Student: Which surface of the target does this nanobody cover?

Tutor: The target is a putative DNA-binding protein of the MmcQ/YjbR family, from the Bacteroidota/Chlorobiota group. The nanobody covers a patch made of the N-terminal helix, neighbouring strands and loops, where hydrophobic side chains lie among polar and charged ones. All structures and binding effects here are computed, not measured.

Student: The target sequence is: MSVEEIQNICRQLPTVTEDIKWGHDLVFSVGEKMFCVVGLDQSPTTASFKVRDDEFEEISNSPGFKPAPYVARYKWVLIEDVNKMKKADWEKYLLQSYELVKNKLPLKVRK

The starting nanobody is: DVQLQASGGGSVQAGGSLRLSCVASQNISRFIVLGWYRQVPGSQRERVALIYKRTTTYAGSVEGRFTISRDNAKNSIYLQMNNLKPEDSAVYYCRAYSRRDYWGQGTQVTVSS

Predicted structure:
């Protein structure tokens, strides 16, 4: 998976915005809450996203994954190389992260 | 395949300036990330400066002293390095990214006190 392919998946989701934050991260948001962070300054490229509570420990302890710095308590994981995960899994996890974040927004912002 | 040719390194005394150049074999407008990185032996390569679309960012240690720029007509990426310090001594690599990374061969910068 490449940065462009991650962008393509995220851009197909409703009301997604993207920005550069902290000088070097490409951040995808819904309702002004982030759901995917891509480390543009890293080579290989990294990414972070939210997972379900019941899968956090398994995913964050998997090879090539770790708890995301600063946001691990909110069940975010970091993949150390975006190429280490298949496109189908990216589509699943990005949609899941988007929904997890979106479902915690106030109802009127969610629309 | 993309080739990146880095040049402009050399030896300079502290407080001096150098301008690094990187020429791409393809039109650089196709790349979503352009950058300069540096590496000293035994350490990992670190970001010095990065362009994404119209945004530029710098490592804190070089902010205010280094400037990254691009010239699409010349397929070139530049790093203007001013007020150089001995800790800036490293091999400097240019980077271009679209779908995958492409790296220049490196150019040595040596700053003596």
């Amino acid at each position: 998976m490449s940065v462009e392919e991650i962008q393509n998946i995220c851009r197909q989701l409703p009301t997604v915005t993207e920005d550069i934050k902290w000088g070097h991260d490409l951040v995808f948001s819904v309702g002004e809450k982030m759901f995917c962070v891509v480390g543009l300054d890293q080579s290989p490229t990294t990414a972070s996203f939210k997972v379900r509570d019941d899968e956090f420990e398994e995913i964050s302890n998997s090879p090539g994954f770790k708890p995301a710095p600063y946001v691990a308590r909110y069940k975010w994981v970091l993949i150390e190389d975006v190429n280490k995960m298949k496109k189908a899994d990216w589509e699943k996890y990005l949609l899941q992260s988007y929904e997890l974040v979106k479902n915690k927004l106030p109802l009127k912002v969610r629309k | 395949d993309v080739q990146l040719q880095a040049s402009g390194g050399g030896s300079v005394q502290a407080g001096g300036s150098l301008r690094l150049s990187c020429v791409a074999s393809q039109n650089i407008s196709r790349f979503i990330v352009l950058g300069w990185y540096r590496q000293v032996p035994g350490s990992q390569r670190e970001r010095v400066a990065l362009i994404y679309k119209r945004t530029t960012t710098y490592a804190g240690s070089v902010e205010g002293r280094f400037t990254i720029s691009r010239d699409n007509a010349k397929n070139s990426i530049y790093l203007q390095m001013n007020n150089l310090k001995p800790e800036d001594s490293a091999v400097y690599y240019c980077r271009a990214y679209s779908r995958r990374d492409y790296w220049g061969q490196g150019t040595q910068v040596t700053v003596s006190s």

How do they meet?

Tutor: Numbering runs sequentially along each chain, without an antibody scheme. CDR1 and CDR3 meet the target's helix at V3 and E4, while CDR2 covers target I20, L26 and L40. Framework residues Y37, R47 and W103 reach the target loop carrying D41 and S43.

Student: What does K53R do? In CDR2, K53 sits near a like charge, target R11.

Tutor: Predicted binding is greatly reduced, and no reliable pose emerges. Both side chains are positive, so the contacts don't explain a loss this large.

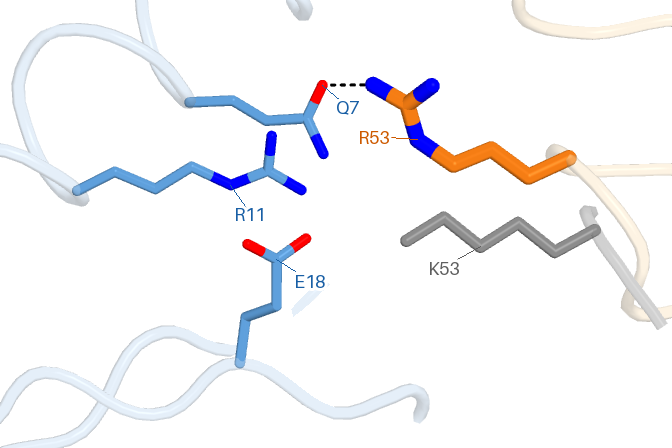
K53R beside target Q7, R11 and E18, with the old side chain gray, the new one orange and target residues blue. Throughout, dashed lines are the polar contacts of just the one model drawn; the text goes by what most predictions agree on, which may be fewer bonds.

Student: What about L50G, T57L and S98R? In CDR2, L50 rests on target L40 and D41, and T57 hydrogen-bonds to the target's G23 backbone. In CDR3, S98 bonds to target E4.

Tutor: Predicted affinity falls steeply, leaving the placement uncertain. Glycine removes a packing side chain and the other mutations remove hydroxyls, but their effects can't be separated.

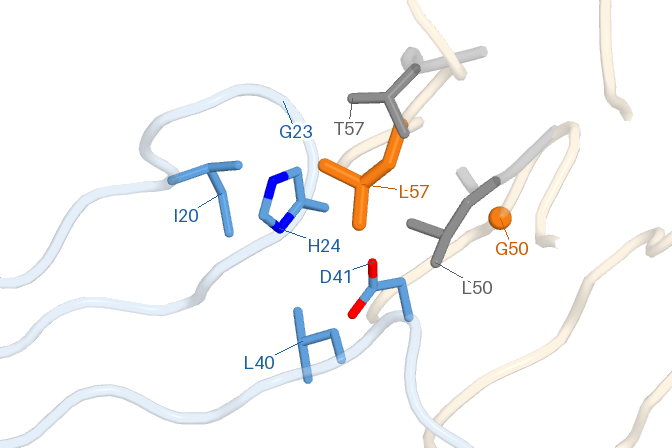
T57L and L50G near target G23, L40 and D41.

Student: And Y52F, T57S and Y97R? Y52 in CDR2 hydrogen-bonds to target Q7 and lies against I20, L26 and L40. T57 holds target G23, and Y97 in CDR3 touches target V3 and bonds to its backbone.

Tutor: This design badly underperforms in silico, with no dependable pose. Both tyrosine hydroxyls disappear, which may matter, though no mutation is isolated.

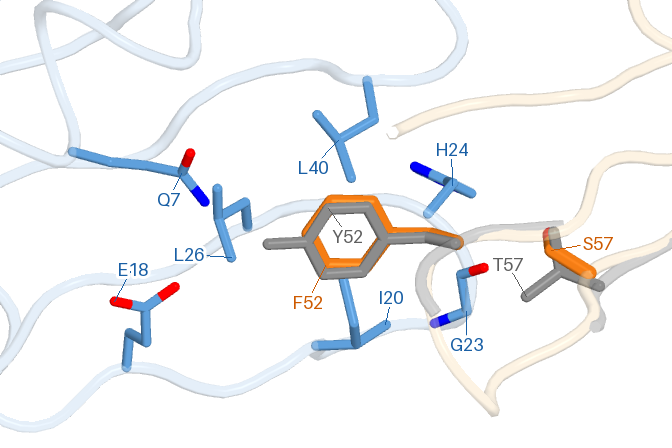
Y52F and T57S, overlaid on the earlier pose, with target Q7, I20 and G23.

Student: How does V33I fare? This CDR1 valine only grazes target L40.

Tutor: Predicted binding is improved, and this becomes the working design. I33 now packs against target L40. Isoleucine adds one carbon while keeping valine's branching next to the backbone, a shape that may suit this spot.

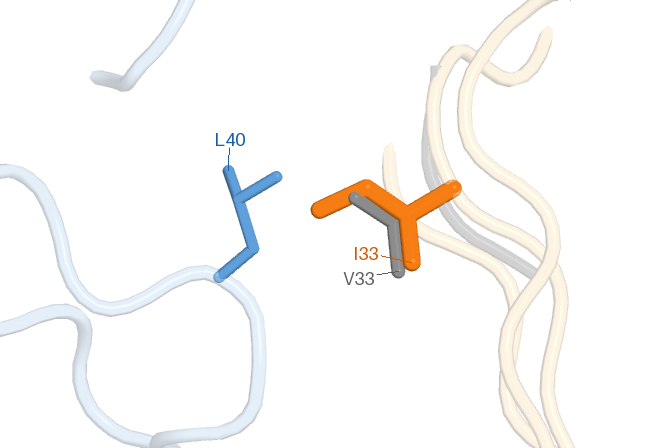
V33I beside target L40.

Student: With I33 carried forward, what does Y97I do to the tyrosine's packing and backbone bond at target V3?

Tutor: It is predicted to impair binding severely. I97 still touches V3, but the hydrogen bond goes and the pose shifts. Binder Y52 loses its bond to target Q7, and binder Y37 switches from the target's D41 backbone to that of L40. New contacts, including binder Q44 to target S43, don't compensate. The tyrosine probably helps set the nanobody's orientation.

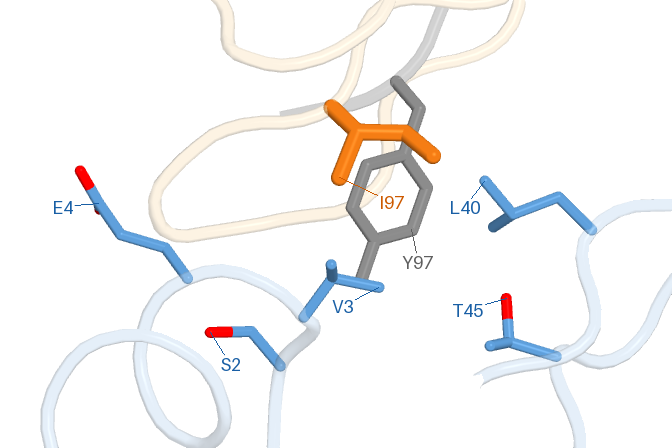
Y97I among target V3, E4, L40 and T45.

Student: What happens with Y52N, at the tyrosine that bonds to target Q7 and covers I20, L26 and L40?

Tutor: Predicted affinity falls sharply, and the nanobody can't be placed with confidence. Asparagine can form hydrogen bonds, but it is probably too short and polar to replace a ring on that hydrophobic patch.

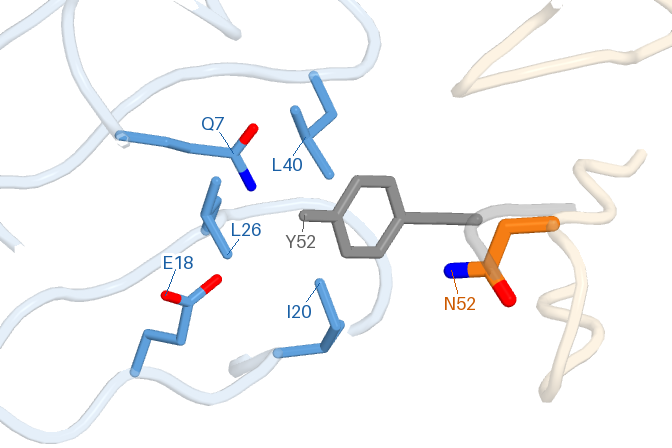
Y52N, overlaid on the earlier pose, with target Q7, I20, L26 and L40.

Student: And I32T? In CDR1, I32 leans on target V3 and E4.

Tutor: Predicted binding is reduced. T32 touches and hydrogen-bonds to target E4, but no longer packs against V3, and binder S98 loses its own bond to E4. The new polar contact seems a poor trade for hydrophobic cover.

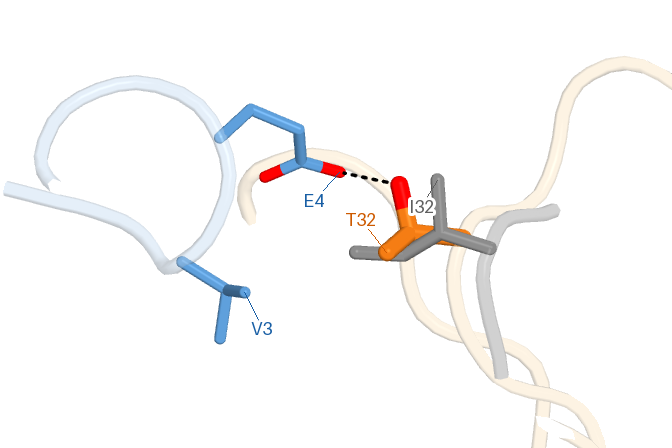
I32T beside target V3 and E4.

Student: What does K53R, next to target R11, do now that the working design contains I33?

Tutor: Predicted binding is essentially unchanged, so lysine stays. R53 still puts a positive charge near target R11. The same mutation is very costly in the starting design, and the contacts don't account for that difference.

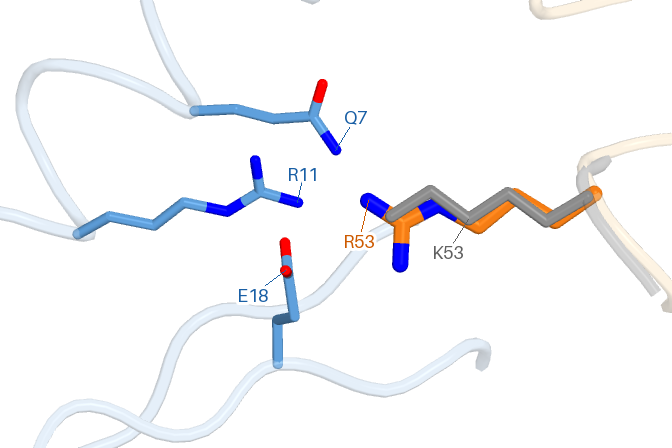
K53R with target Q7, R11 and E18.

Student: Suppose I32V, Y52F and Y97R come together. I32 and Y97 both touch target V3, and Y52 links target Q7 with the hydrophobic patch.

Tutor: The combination underperforms by a wide margin in silico and has no trustworthy pose. It shares Y52F and Y97R with an earlier losing design, which casts suspicion on them without singling out either.

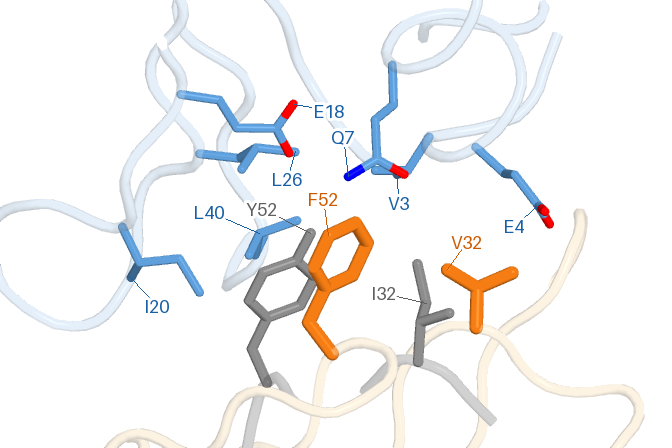
Y52F and I32V near target V3, E4, Q7 and L40.

Student: How about L50Y, Y97F and D101I? L50 contacts target L40 and D41, Y97 bonds to target V3, and D101 in CDR3 hydrogen-bonds to target S43.

Tutor: There is a large fall in predicted affinity, and the new contacts are uncertain. Two hydrogen-bonding groups vanish while position 50 gains a bulky ring, and any of these could contribute.

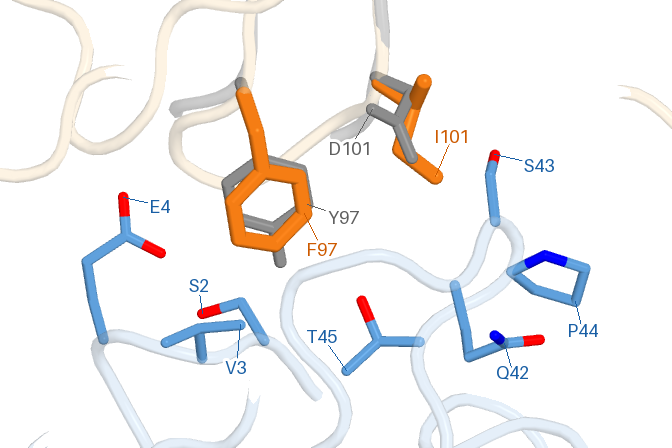
Y97F and D101I, overlaid on the earlier pose, with target V3, E4 and S43.

Student: What of Y52K, K53Y and T57S, all in CDR2? The old residues face the target's hydrophobic patch, R11 and G23, respectively.

Tutor: Predicted binding is strongly reduced, with no clear docking arrangement. Placing a charged lysine over hydrophobic side chains is a plausible cause, though the other mutations may share the blame.

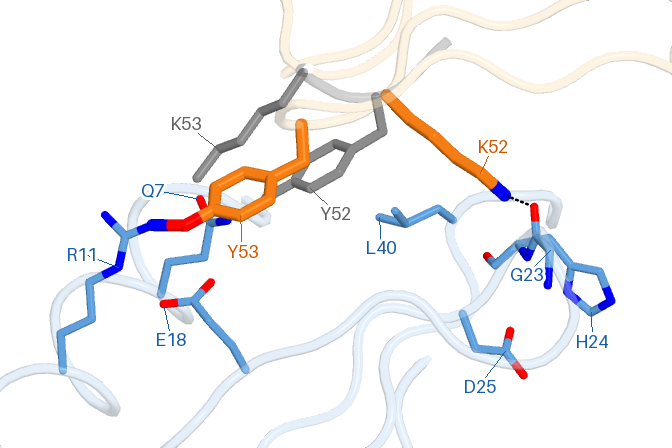
Y52K and K53Y near target Q7, R11, E18 and L40.

Student: And K53Y with Y97R and R99H? K53 neighbours target R11, Y97 holds target V3, and R99 in CDR3 bonds through its own backbone to target E4.

Tutor: Together they are predicted to impair binding greatly, and the pose is unresolved. If removing the like charge helps at all, something outweighs it, possibly the loss of Y97.

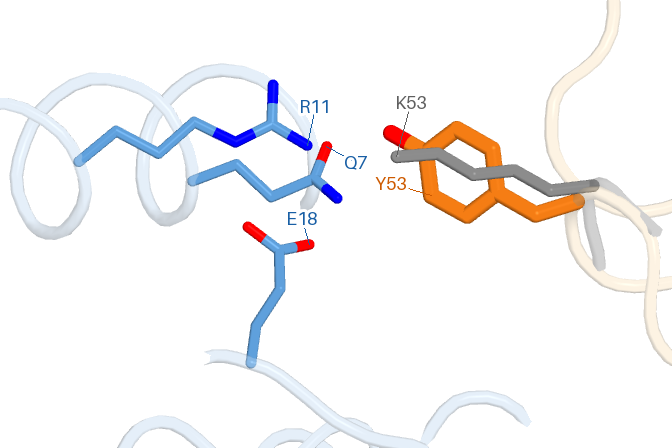
K53Y, overlaid on the earlier pose, with target Q7, R11 and E18.

Student: What about L50E, S98R and R99K? L50 sits against target L40 and D41, while S98 and R99 both bond to target E4.

Tutor: Predicted affinity falls far below that of the working design, without a credible pose. Glutamate could be repelled by target D41, but that is an inference from a combined change.

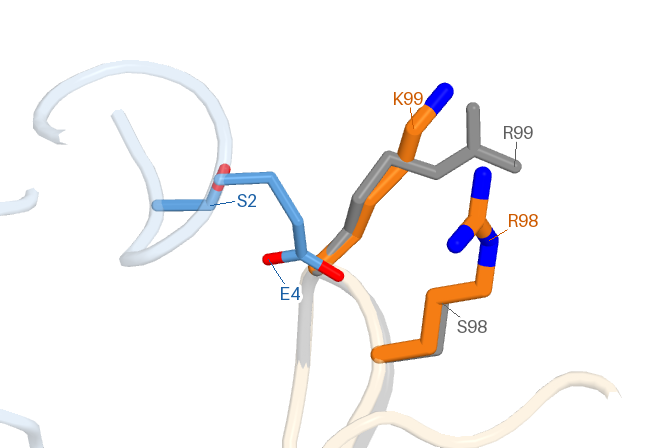
R99K and S98R, overlaid on the earlier pose, with target S2 and E4.

Student: What does Y97F do alone? The tyrosine packs against target V3 and hydrogen-bonds to its backbone.

Tutor: Predicted binding is heavily reduced, and no convincing complex forms. Phenylalanine lacks only the hydroxyl. Taken with Y97I, this suggests that hydrophobic contact is insufficient here and that the hydroxyl's bond matters.

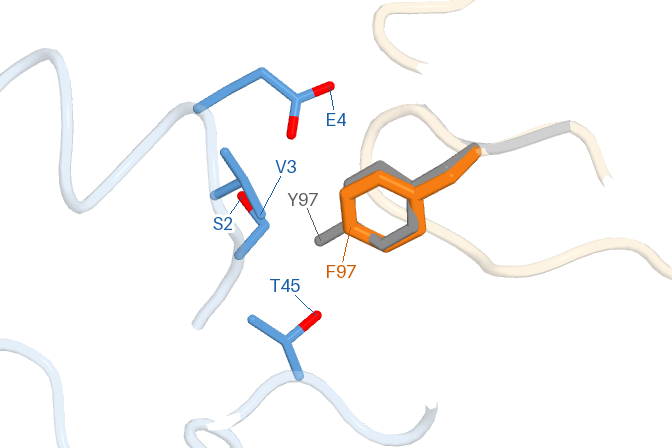
Y97F, overlaid on the earlier pose, with target S2, V3, E4 and T45.

Student: How do L50R, T57S and R99L fare? L50 touches target L40 and D41, T57 packs against and bonds to target G23, and R99's backbone bonds to target E4.

Tutor: The design greatly underperforms in silico. Yet R50 keeps contact with target L40, forms a salt bridge with D41 and bonds to the G23 backbone. S57 retains its hydrogen bond but loses the packing, and L99 only skims target S2 and E4. Those losses may outweigh the arginine's new contacts.

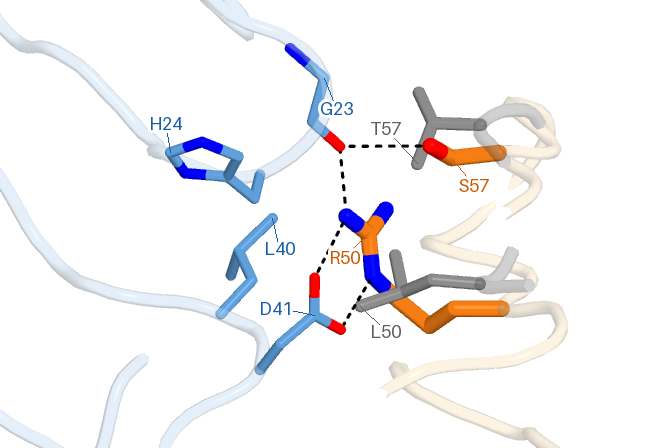
L50R and T57S near target G23, H24, L40 and D41.

Student: And L50R with T55N and S98Y? Again L50 touches target L40 and D41. T55 in CDR2 rests on target I20, and S98 bonds to target E4.

Tutor: Predicted affinity rises, and all three join I33 in the working design. R50 again bridges to target D41, bonds to the G23 backbone and touches L40. N55 stays against target I20, while Y98 hardly reaches target E4. Elsewhere, binder Y37 moves its bond from the backbone to the side chain of target D41, binder R47 bonds to target G23, and binder Y97 gains contact with target E4.

Arginine plausibly fits because its long stem can cover a leucine while its charged tip meets an aspartate. It is never changed alone, however, and the previous design shows that its companions matter.

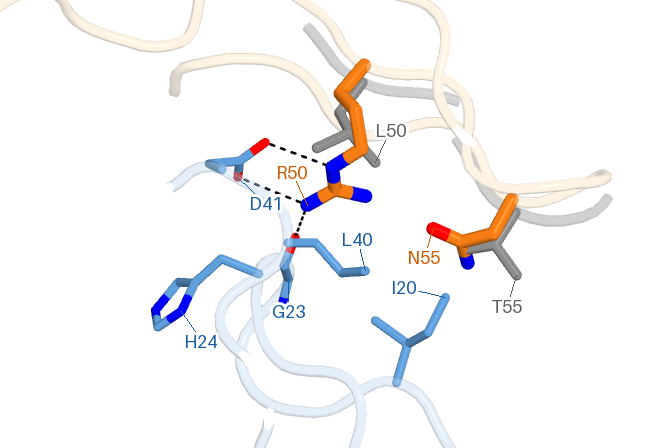
L50R and T55N near target I20, G23, L40 and D41.

Student: From there, what do R50Y, Y52W and Y98I do? R50 engages target G23, L40 and D41, Y52 spans target Q7 and the hydrophobic patch, and Y98 brushes target E4.

Tutor: They are predicted to impair binding drastically, leaving no reliable pose. Tyrosine can't keep the salt bridge, and tryptophan may fit poorly where Y52 sits, but neither effect is isolated.

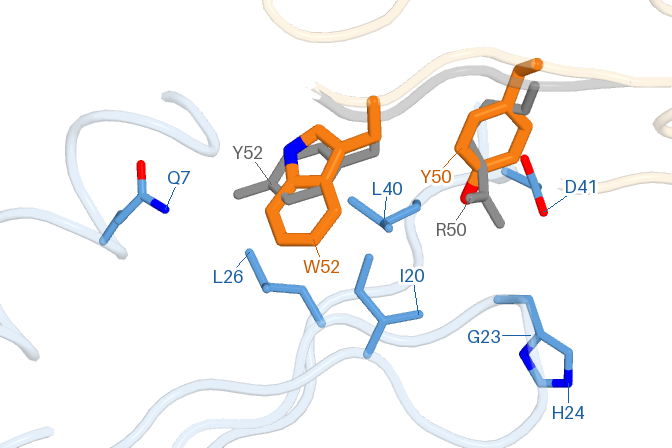
Y52W and R50Y, overlaid on the earlier pose, with target Q7, L40 and D41.

Student: What about I33L? In the current working design, I33 makes only glancing contact with target L40.

Tutor: Predicted binding is reduced, so isoleucine stays. L33 does pack against target L40, so contact alone doesn't explain the result. Leucine branches farther from the backbone, which may suit the nanobody's own structure less well.

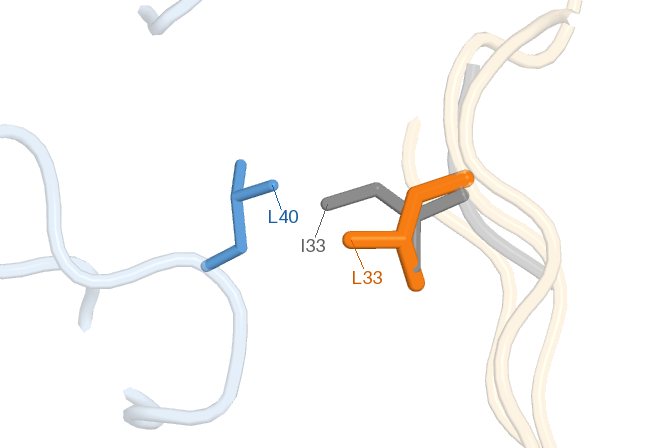
I33L beside target L40.

Student: And Y52S, T57V and Y97F? These residues hydrogen-bond to target Q7, G23 and V3, respectively, and each also packs against the target.

Tutor: Predicted affinity falls a long way, and the placement is uncertain. Y97F is already damaging alone in an earlier working design. Removing the ring at 52 and the hydroxyl at 57 probably adds to the cost.

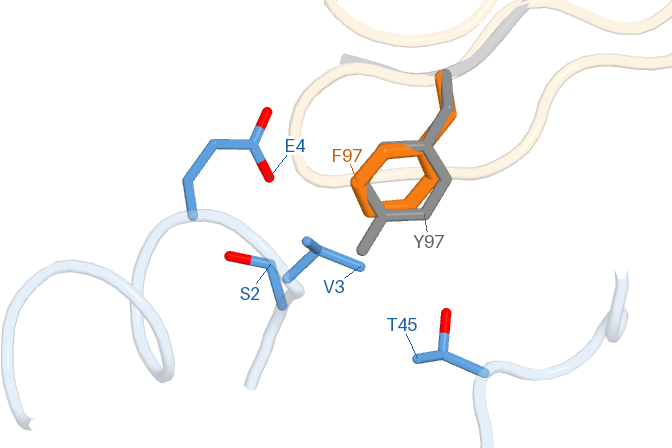
Y97F, overlaid on the earlier pose, with target S2, V3, E4 and T45.

Student: Which design comes out best overall?

Tutor: The one carrying V33I, L50R, T55N and S98Y. It far outperforms the starting nanobody in silico, and its interface is modelled with confidence.

Its sequence is: DVQLQASGGGSVQAGGSLRLSCVASQNISRFIILGWYRQVPGSQRERVARIYKRNTTYAGSVEGRFTISRDNAKNSIYLQMNNLKPEDSAVYYCRAYYRRDYWGQGTQVTVSS

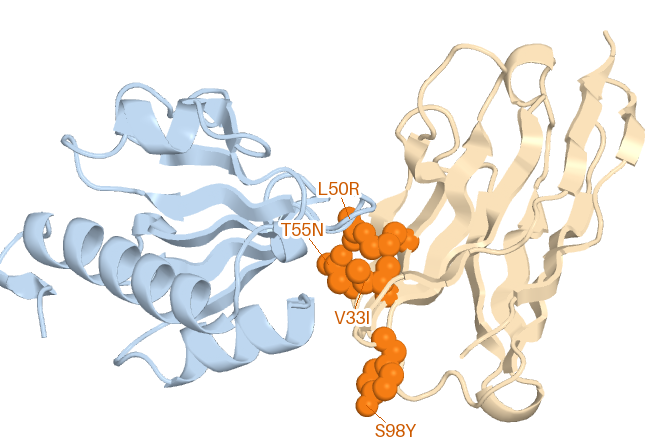
The whole final complex, with the target pale blue, the binder pale orange and side chains that differ from the start as orange spheres.

Student: So what does this target want from a binder?

Tutor: The predictions favor tyrosines at binder positions 52 and 97, each combining packing with a hydrogen bond. Y52 covers target I20, L26 and L40 while reaching Q7, and Y97 holds the target's helix at V3. They also favor isoleucine at 32, against target V3 and E4, and at 33, near target L40.

Around acidic target D41, the best predicted interface has arginines at binder positions 47 and 50, plus a hydrogen bond from Y37. R50 earns its place only together with N55 and Y98, in a design that keeps T57 against target G23 and R99's backbone bond to target E4. Binder R95, D101 and W103 add hydrogen bonds along the target loop from L40 to S43, though none is tested alone.

The predictions argue against removing the hydroxyl at 97, shrinking the ring at 52 to a small polar group, or using threonine at 32 or leucine at 33. Arginine at 53, beside target R11, offers no predicted gain. An added contact is no guarantee of better predicted binding, especially when existing packing or hydrogen bonds are lost with it.